Q: The target is acyl carrier protein MmaB from Mycobacterium marinum.

Target sequence: MADPVRQRILLAVCDVLYIDETDLIDGDATDLRDLGLDSVRFVLLMKRLGVDRESELPSRLAENLSIEGWVSELSQSELESPT

Starting antibody Fv, numbered sequentially along each chain: VH: QVQLVQSGAEVKKPGASVKVSCKGSGYSFLYNQIHWVRQAPGQRLEWIGEIFPLIDRIKYNQKFKGRVTLTVDISASTAYMELSSLRSEDTAVYYCARTGIDILEEADFIWGQGTLVTVSS VL: DVVMTQSPLSLPVTPGEPASISCRSSQSLLDSDGVTFLNWYLQKPGQSPQLLIYGDSNRASGVPDRFSGSGSGTDFTLKISRVEAEDVGVYYCMQLSPSPYTFGQGTKVEIK

Computed backbone of the complex, before any changes:
Amino acid sequence: MADPVRQRILLAVCDVLYIDETDLIDGDATDLRDLGLDSVRFVLLMKRLGVDRESELPSRLAENLSIEGWVSELSQSELESPT
Amino acid sequence: QVQLVQSGAEVKKPGASVKVSCKGSGYSFLYNQIHWVRQAPGQRLEWIGEIFPLIDRIKYNQKFKGRVTLTVDISASTAYMELSSLRSEDTAVYYCARTGIDILEEADFIWGQGTLVTVSS
Amino acid sequence: DVVMTQSPLSLPVTPGEPASISCRSSQSLLDSDGVTFLNWYLQKPGQSPQLLIYGDSNRASGVPDRFSGSGSGTDFTLKISRVEAEDVGVYYCMQLSPSPYTFGQGTKVEIK
């Protein structure tokens, strides 16, 4: 069964970066900057994922700009609690 | 008030380079998006590029590709723009501007005072 | 590059009267999440630009409520309900996605 947190992150990333899962050439470890992540797209993703930009989450997410890094950080948060 | 202070006016010859500094007072640039924008006399504003240290991302307007380099010294809260192979049409006021992490919803560009760069032979 | 077209380019106004500035983009600036990549700036004489409106309709902090923005995905309007002498300068629209970020030509507002 798919991880709900991973699935939410994957869908957001694919939609915001205009990619599909086959573009993840290193799977979940793929560096999102290689797929077009920039300042605007980072903000759109934070908004879509419900990340409080005044929290420590943005800097923690920036430490590993990949789906697997974001799954790790957001599974420790309350991302699984839909708004 | 938070201010950005830019280096002084420059006079350059065609083919030279210029490096403009942009210093913030007391704040780390890690979470800021630092933009560079220029305005030639009587012309519209023109975006040169941005640097976003938090995600280690730099973007350039392709018009300046190969001639512009953006850098930041986080510990000194200072951003730099270097423009090489100067031409007379590069004569303009160069501005730095910074925003917080959210450029789209609470974008409040804090602009430097501008640096006049004059390119003449 | 996204072309931003403003009209009028020159707008003489009488103090106390309304003013309206149009901005048109060569492609939609509206994101599927409802985010609009359009800002308005005012550059007063001898000054750096200042943000007035972000996201086509949100007033920046400290901007008087006589300024309002509206728009669709490609057609945007900045309105000043009653122009004051301090409102003179050049107004620019700017788009924020895609890069390069691009500005309109500017609309010079001046007291007649």
């Amino acid at each position: 069964m798919a991880d709900p947190v991973r699935q939410r992150i994957l869908l957001a990333v694919c939609d915001v970066l205009y990619i599909d899962e086959t573009d993840l050439i290193d799977g979940d470890a793929t560096d999102l900057r290689d797929l077009g992540l920039d300042s605007v797209r980072f903000v759109l993703l934070m908004k879509r994922l419900g990340v409080d930009r005044e929290s420590e989450l943005p800097s923690r997410l920036a430490e590993n700009l990949s789906i697997e890094g974001w799954v790790s950080e957001l599974s420790q948060s309350e991302l699984e609690s839909p708004t | 008030q938070v201010q950005l202070v830019q280096s002084g006016a420059e006079v350059k010859k065609p083919g030279a380079s210029v490096k403009v500094s942009c210093k913030g007072s007391g704040y780390s640039f890690l979470y800021n998006q630092i933009h560079w924008v220029r305005q030639a006399p009587g012309q519209r504003l023109e975006w040169i590029g941005e640097i976003f240290p938090l995600i280690d991302r730099i973007k350039y307007n392709q018009k300046f590709k190969g001639r512009v380099t953006l850098t930041v010294d986080i510990s000194a809260s200072t951003a730099y723009m270097e423009l090489s192979s100067l031409r007379s049409e590069d004569t303009a006021v160069y501005y730095c501007a910074r925003t917080g992490i959210d450029i789209l919803e609470e974008a409040d560009f804090i602009w430097g005072q501008g640096t006049l760069v004059t390119v003449s032979s | 590059d996204v072309v931003m077209t403003q009209s009028p380019l020159s707008l003489p106004v009488t103090p106390g009267e309304p003013a309206s500035i149009s901005c048109r983009s060569s492609q939609s600036l509206l994101d599927s999440d409802g985010v609009t990549f359009l800002n308005w700036y005012l550059q007063k004489p001898g000054q750096s630009p200042q943000l007035l409106i972000y996201g086509d309709s949100n007033r920046a902090s400290g901007v008087p409520d006589r300024f309002s923005g509206s728009g669709s995905g490609t057609d945007f309007t900045l309105k000043i309900s009653r122009v004051e002498a301090e409102d003179v300068g050049v107004y620019y629209c700017m788009q924020l996605s895609p890069s390069p970020y691009t500005f309109g030509q500017g609309t010079k507002v001046e007291i007649k």

A: All structures and binding effects here are predicted, not measured, and may be mistaken.

Q: What does heavy Y31W/D56R/I101V/L104D do in the first trial?

A: It ranks better than the start and becomes the baseline. The pose shifts. Heavy Y31 hydrogen-bonds to target S59, whereas the larger tryptophan lies against target F42, V43, R53 and P58, a largely nonpolar patch that plausibly suits its broad ring. Heavy 101 moves from target R53 and P58 to S39 and V43.

There are losses too. Heavy 56 gives up its salt bridge to target R33, and heavy 104 its packing on target V40, V43 and L44. Heavy E50 loses its hydrogen bond to target S39, and heavy K59 its hold on target D38. No single substitution can take credit for the net gain.

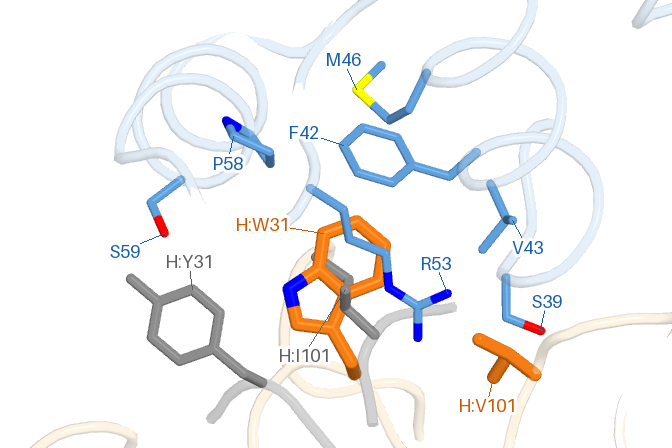
Heavy Y31W/I101V near target S39, F42, V43, R53 and P58, with old side chains gray, new ones orange and target residues blue. These views use one predicted model apiece and draw its polar contacts as dashes; a bond that most other predictions lack is treated as absent in the text.

Q: What about heavy I103P alone?

A: The modelled interface improves, and proline joins the baseline. Like isoleucine, it rests on target V40, but neighboring heavy D104 now forms a salt bridge with target K47. Proline restricts the backbone, so it may hold CDR-H3 in a shape that presents this acid well.

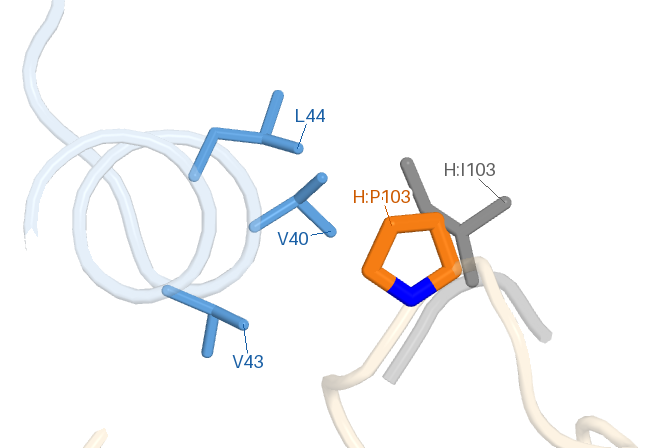
Heavy I103P beside target V40, V43 and L44.

Q: And heavy W31E?

A: It scores below the baseline. Tryptophan covers target F42, V43, R53 and P58, while glutamate only grazes the last two, and heavy V101 loses target V43. A negative charge near target R53 apparently cannot replace the ring's packing.

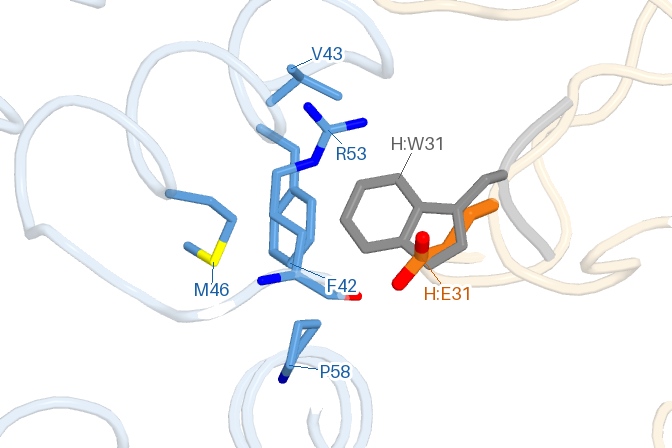
Heavy W31E with target F42, V43, R53 and P58.

Q: How does heavy W31Y/I55L/R57E/D102T fare?

A: It ranks far worse, and no reliable pose emerges. In the baseline, heavy R57 lies against target D38, and heavy D102 pairs with target K47 and R53. Putting an acid beside the first site and removing one from the second may both cost, but the other substitutions could contribute.

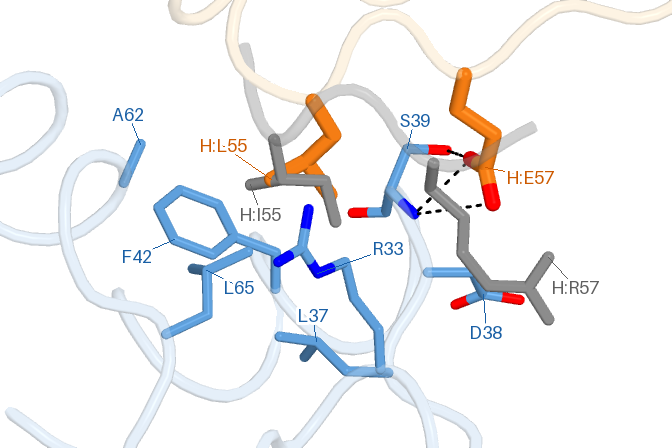
Heavy I55L/R57E with target R33, L37, D38 and F42.

Q: What happens with heavy L30F/W31S/R57K/D102E?

A: It underperforms badly in silico, leaving the new contacts uncertain. Heavy 57 and 102 keep their charges, and heavy L30 only brushes target S59 beforehand. Losing the tryptophan's nonpolar surface is therefore a reasonable suspect, though this trial does not isolate it.

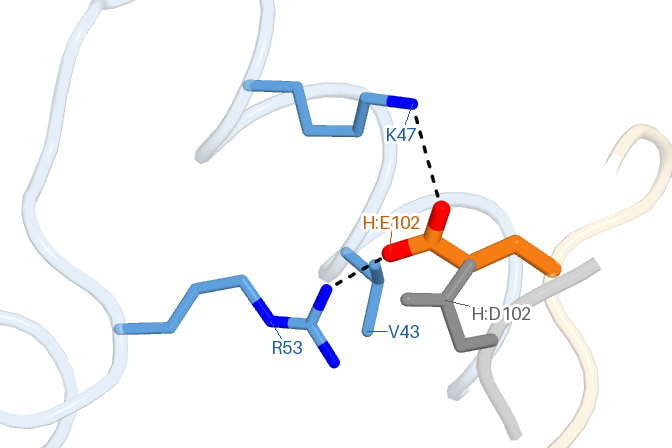
Heavy D102E near target V43, K47 and R53.

Q: And heavy L54I/R57L?

A: It scores about level, so the baseline stays. Heavy 54 keeps target F42 and trades A62 for P58. Heavy 57 still touches target D38 but loses R33 and its hydrogen bond to the L37 backbone. Elsewhere, heavy W31 gains target M46, while heavy I55 loses target D38 and heavy V101 loses target V43. These nonpolar replacements seem tolerated together.

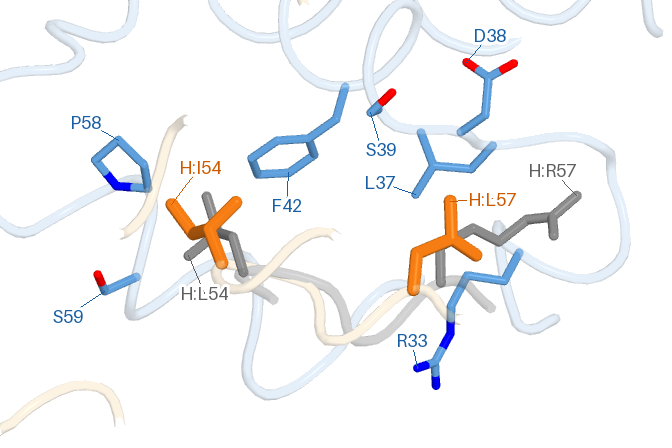
Heavy L54I/R57L among target L37, D38, F42 and P58.

Q: What comes of heavy W31L/I55Q/P103F/D104E?

A: It is expected to hurt greatly, and the antibody cannot be placed with confidence. Baseline heavy I55 nestles among target L37, D38, F42 and L65, with a backbone hydrogen bond to target R33. Polar glutamine may fit that mostly hydrophobic site poorly, and the favorable tryptophan and proline disappear as well.

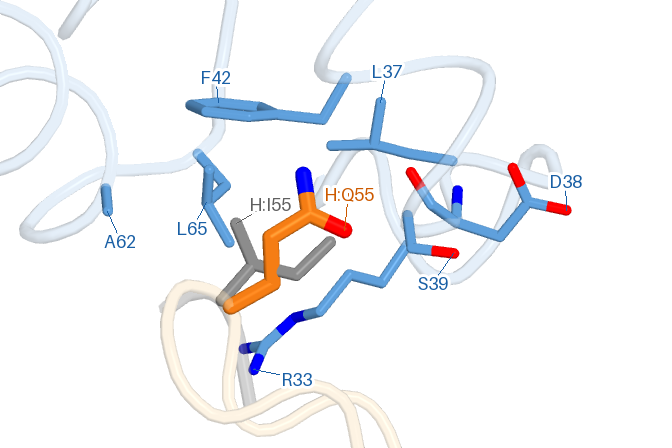
Heavy I55Q, overlaid on the baseline pose, near target L37, D38, F42 and L65.

Q: How about heavy L54S/I55Y/V101M/D102W?

A: That scores far below the baseline, with no dependable structure. Serine offers little to replace heavy L54's packing on target F42 and A62. The other substitutions add bulk at existing contacts, and one removes an acid facing target K47 and R53. Any of these could matter.

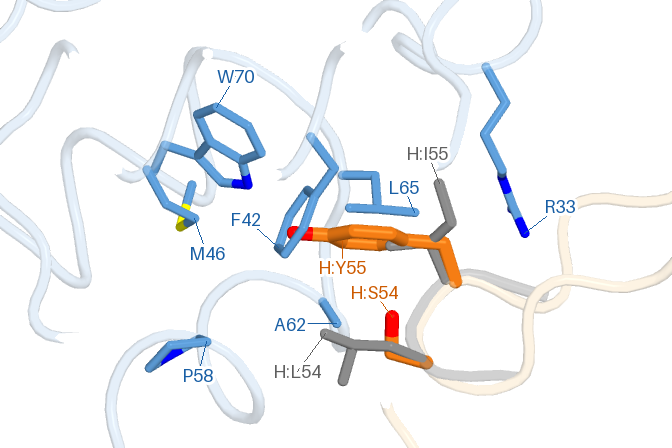
Heavy L54S/I55Y, overlaid on the baseline pose, near target F42, A62 and L65.

Q: Where does heavy W31D/I55T/R57Q/P103T land?

A: Far below the baseline, and its placement is unresolved. Heavy 31, 55 and 103 all become more polar where they had covered nonpolar target residues such as F42, L65 and V40. Lost hydrophobic packing is a plausible shared cause.

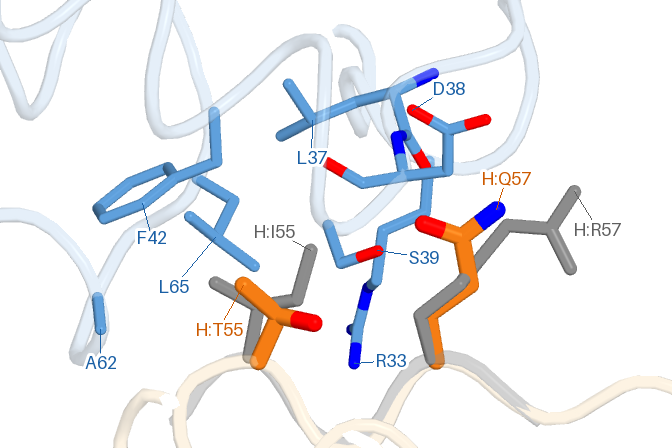
Heavy I55T/R57Q, overlaid on the baseline pose, near target R33, D38, F42 and L65.

Q: And heavy F52L/L54V/D102G/P103V?

A: It ranks far worse, without a trustworthy pose. Heavy F52 and L54 both meet target F42 in the baseline, and smaller side chains may fall short of it. Meanwhile, gaining glycine and losing proline could loosen CDR-H3, which also sheds a salt-bridging acid.

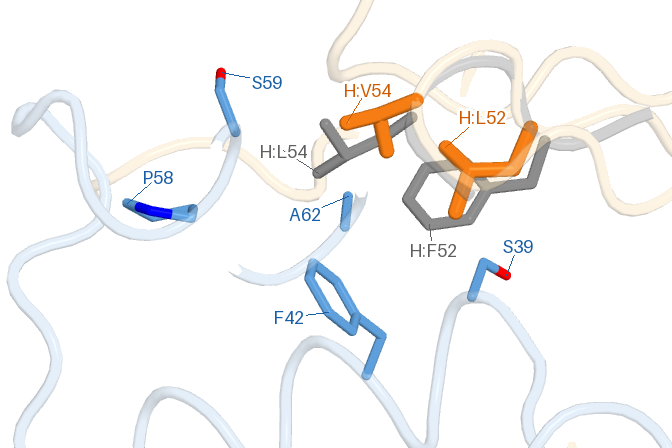
Heavy F52L/L54V with target S39, F42 and A62.

Q: What is the effect of heavy R56Y/P103S?

A: The modelled interface deteriorates. Heavy 56 only skims target R33 either way. Serine at heavy 103 loses proline's contact with target V40, and heavy D102 and D104 both lose their salt bridges to target K47. This fits the idea that proline positions the loop, although the tyrosine may play a part.

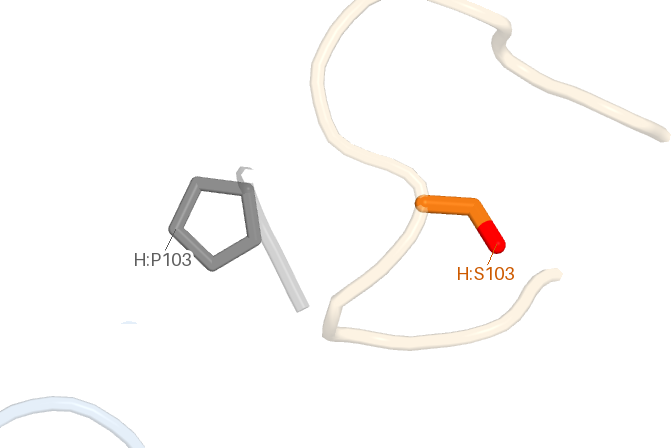
Heavy P103S, with the old binder overlaid on the new pose and no target residue near enough to draw.

Q: What about heavy W31R/L54A?

A: The pair is expected to hurt severely, and the new contacts cannot be assigned. Both original residues lean on target F42. Alanine has less reach than leucine, and arginine would bring a positive charge near target R53, so packing and electrostatics may both suffer.

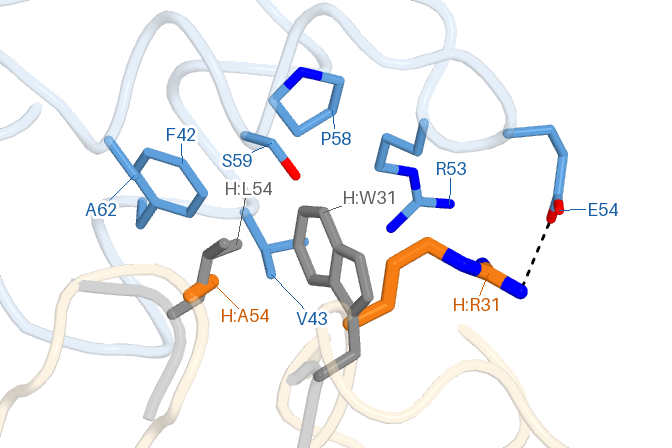
Heavy W31R/L54A with target F42, V43, R53 and A62.

Q: And heavy L54K/D102S?

A: It underperforms by a wide margin in silico, with no convincing arrangement. Lysine puts a charge where leucine meets target F42 and A62, while serine cannot form aspartate's salt bridges to target K47 and R53. Either could explain the drop.

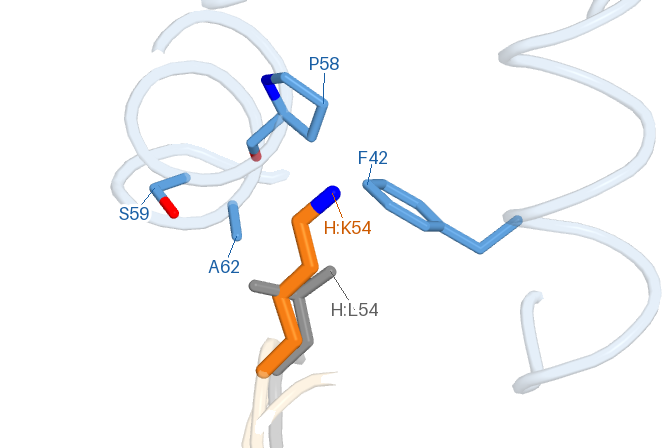
Heavy L54K, overlaid on the baseline pose, near target F42, P58 and A62.

Q: How does heavy L54H/I55R compare?

A: It ranks far worse and adopts a different pose. Heavy H54 hydrogen-bonds to target D34, and heavy R55 forms salt bridges with target D26 and D34. These new polar contacts apparently do not make up for the hydrophobic ones lost around target F42.

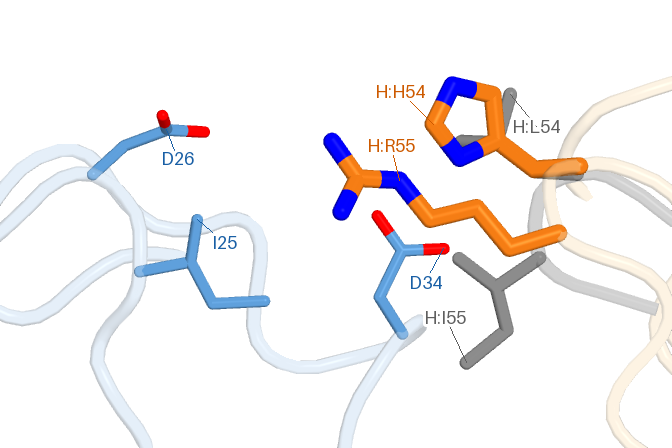
Heavy L54H/I55R near target I25, D26 and D34, with the old binder overlaid on the new pose.

Q: What does heavy Q33E/F109V do?

A: It scores above the baseline, and both substitutions are carried forward. Heavy E33 keeps glutamine's hydrogen bond to target S39 and now packs against it too, perhaps because a carboxylate is a good partner for the serine hydroxyl. Heavy 109 makes no lasting target contact before or after, and heavy D102 loses its salt bridge to target R53. The contacts explain the gain only partly, and neither substitution is tested alone.

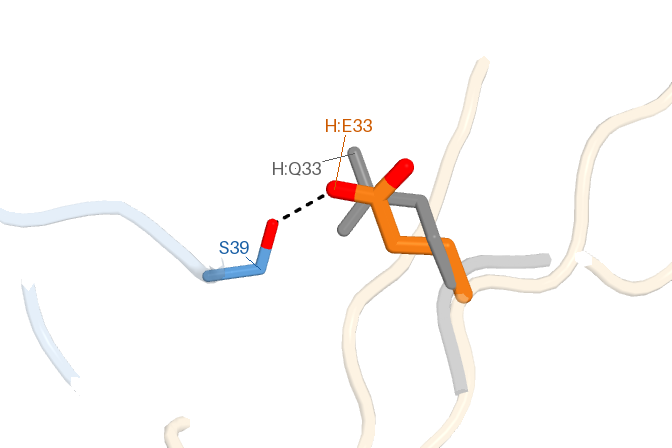
Heavy Q33E beside target S39.

Q: And heavy I55W/R56E?

A: The modelled interface deteriorates sharply. Heavy W55 reaches target S39 and A62 but loses target L37 and the backbone hydrogen bond to R33, and heavy E56 does not engage target R33. Heavy F52, L54 and E33 lose packing on target F42, A62 and S39, respectively, suggesting that the large ring crowds its neighbors. New bonds from heavy W31 and D102 to target R53 do not compensate.

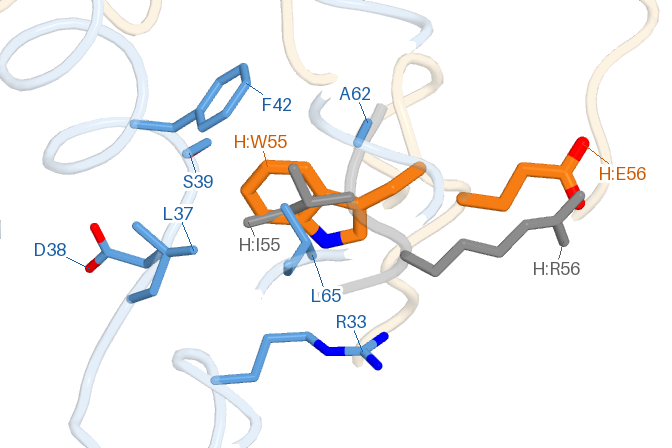
Heavy I55W/R56E among target R33, S39, F42, A62 and L65.

Q: What about heavy R57L with light V35D?

A: The ranking is essentially unchanged, so neither is kept. Heavy L57 lies against target R33 and D38 without arginine's hydrogen bond to the target L37 backbone, and light 35 has no consistent target contact in either form. Heavy D102 regains its salt bridge to target R53 while heavy F52 loses target F42, changes that may offset each other.

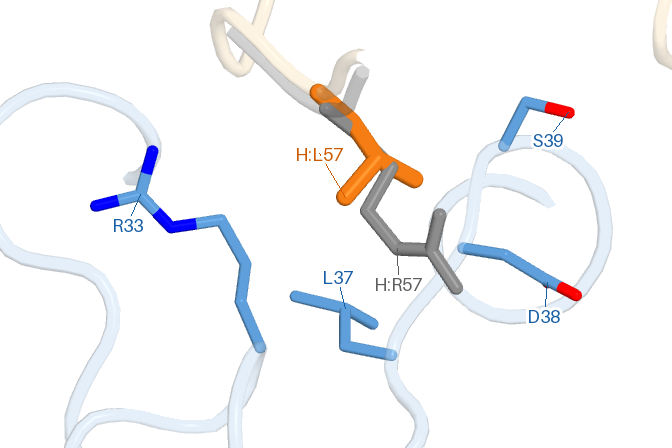
Heavy R57L near target R33, L37 and D38.

Q: How does heavy I55E/R56H/D104E/E105D fare?

A: It scores far below the baseline, and its pose is uncertain. Glutamate at heavy 55 would put a charge into a mostly nonpolar site next to the like-charged target D38. Changing the lengths of heavy 104 and 105 might also disturb their respective salt bridges to target K47 and R53.

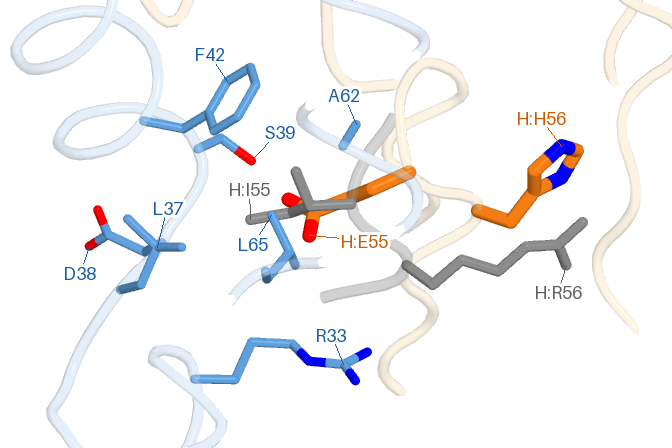
Heavy I55E/R56H with target R33, D38, F42 and L65.

Q: Which design is best overall?

A: The one carrying heavy Y31W/Q33E/D56R/I101V/I103P/L104D/F109V, with the light chain unchanged. It ranks far better than the start, and its predicted interface is moderately confident.

Final sequence: VH: QVQLVQSGAEVKKPGASVKVSCKGSGYSFLWNEIHWVRQAPGQRLEWIGEIFPLIRRIKYNQKFKGRVTLTVDISASTAYMELSSLRSEDTAVYYCARTGVDPDEEADVIWGQGTLVTVSS VL: DVVMTQSPLSLPVTPGEPASISCRSSQSLLDSDGVTFLNWYLQKPGQSPQLLIYGDSNRASGVPDRFSGSGSGTDFTLKISRVEAEDVGVYYCMQLSPSPYTFGQGTKVEIK

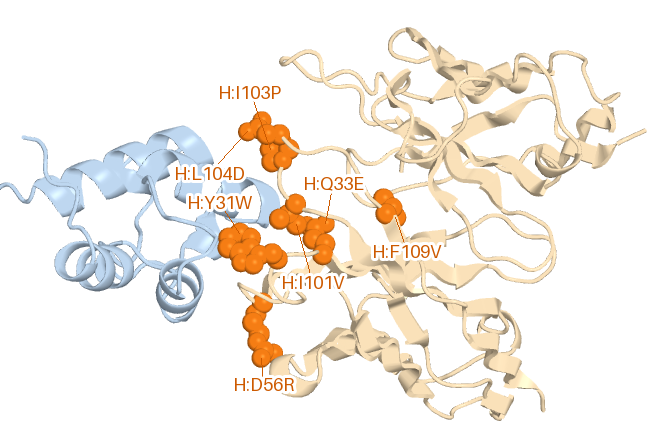
The final complex, with the target pale blue, the binder pale orange and side chains that differ from the start as orange spheres.

Q: What does this target want from a binder?

A: The predictions favor hydrophobic cover around target F42 and V43: tryptophan at heavy 31, phenylalanine at 52, and aliphatic side chains at 54, 55 and 101. Beside that patch, they favor a hydrogen-bond partner for target S39 at heavy 33, proline at heavy 103 against target V40 and L44, and acids at heavy 102, 104 and 105 facing target K47 and R53. Heavy 57 appears to accept arginine or leucine.

They disfavor glutamate at heavy 31. Designs that put polar or bulky residues at heavy 54 or 55, or drop the acid at 102 or the proline at 103, also rank worse, though that evidence comes mostly from combined substitutions.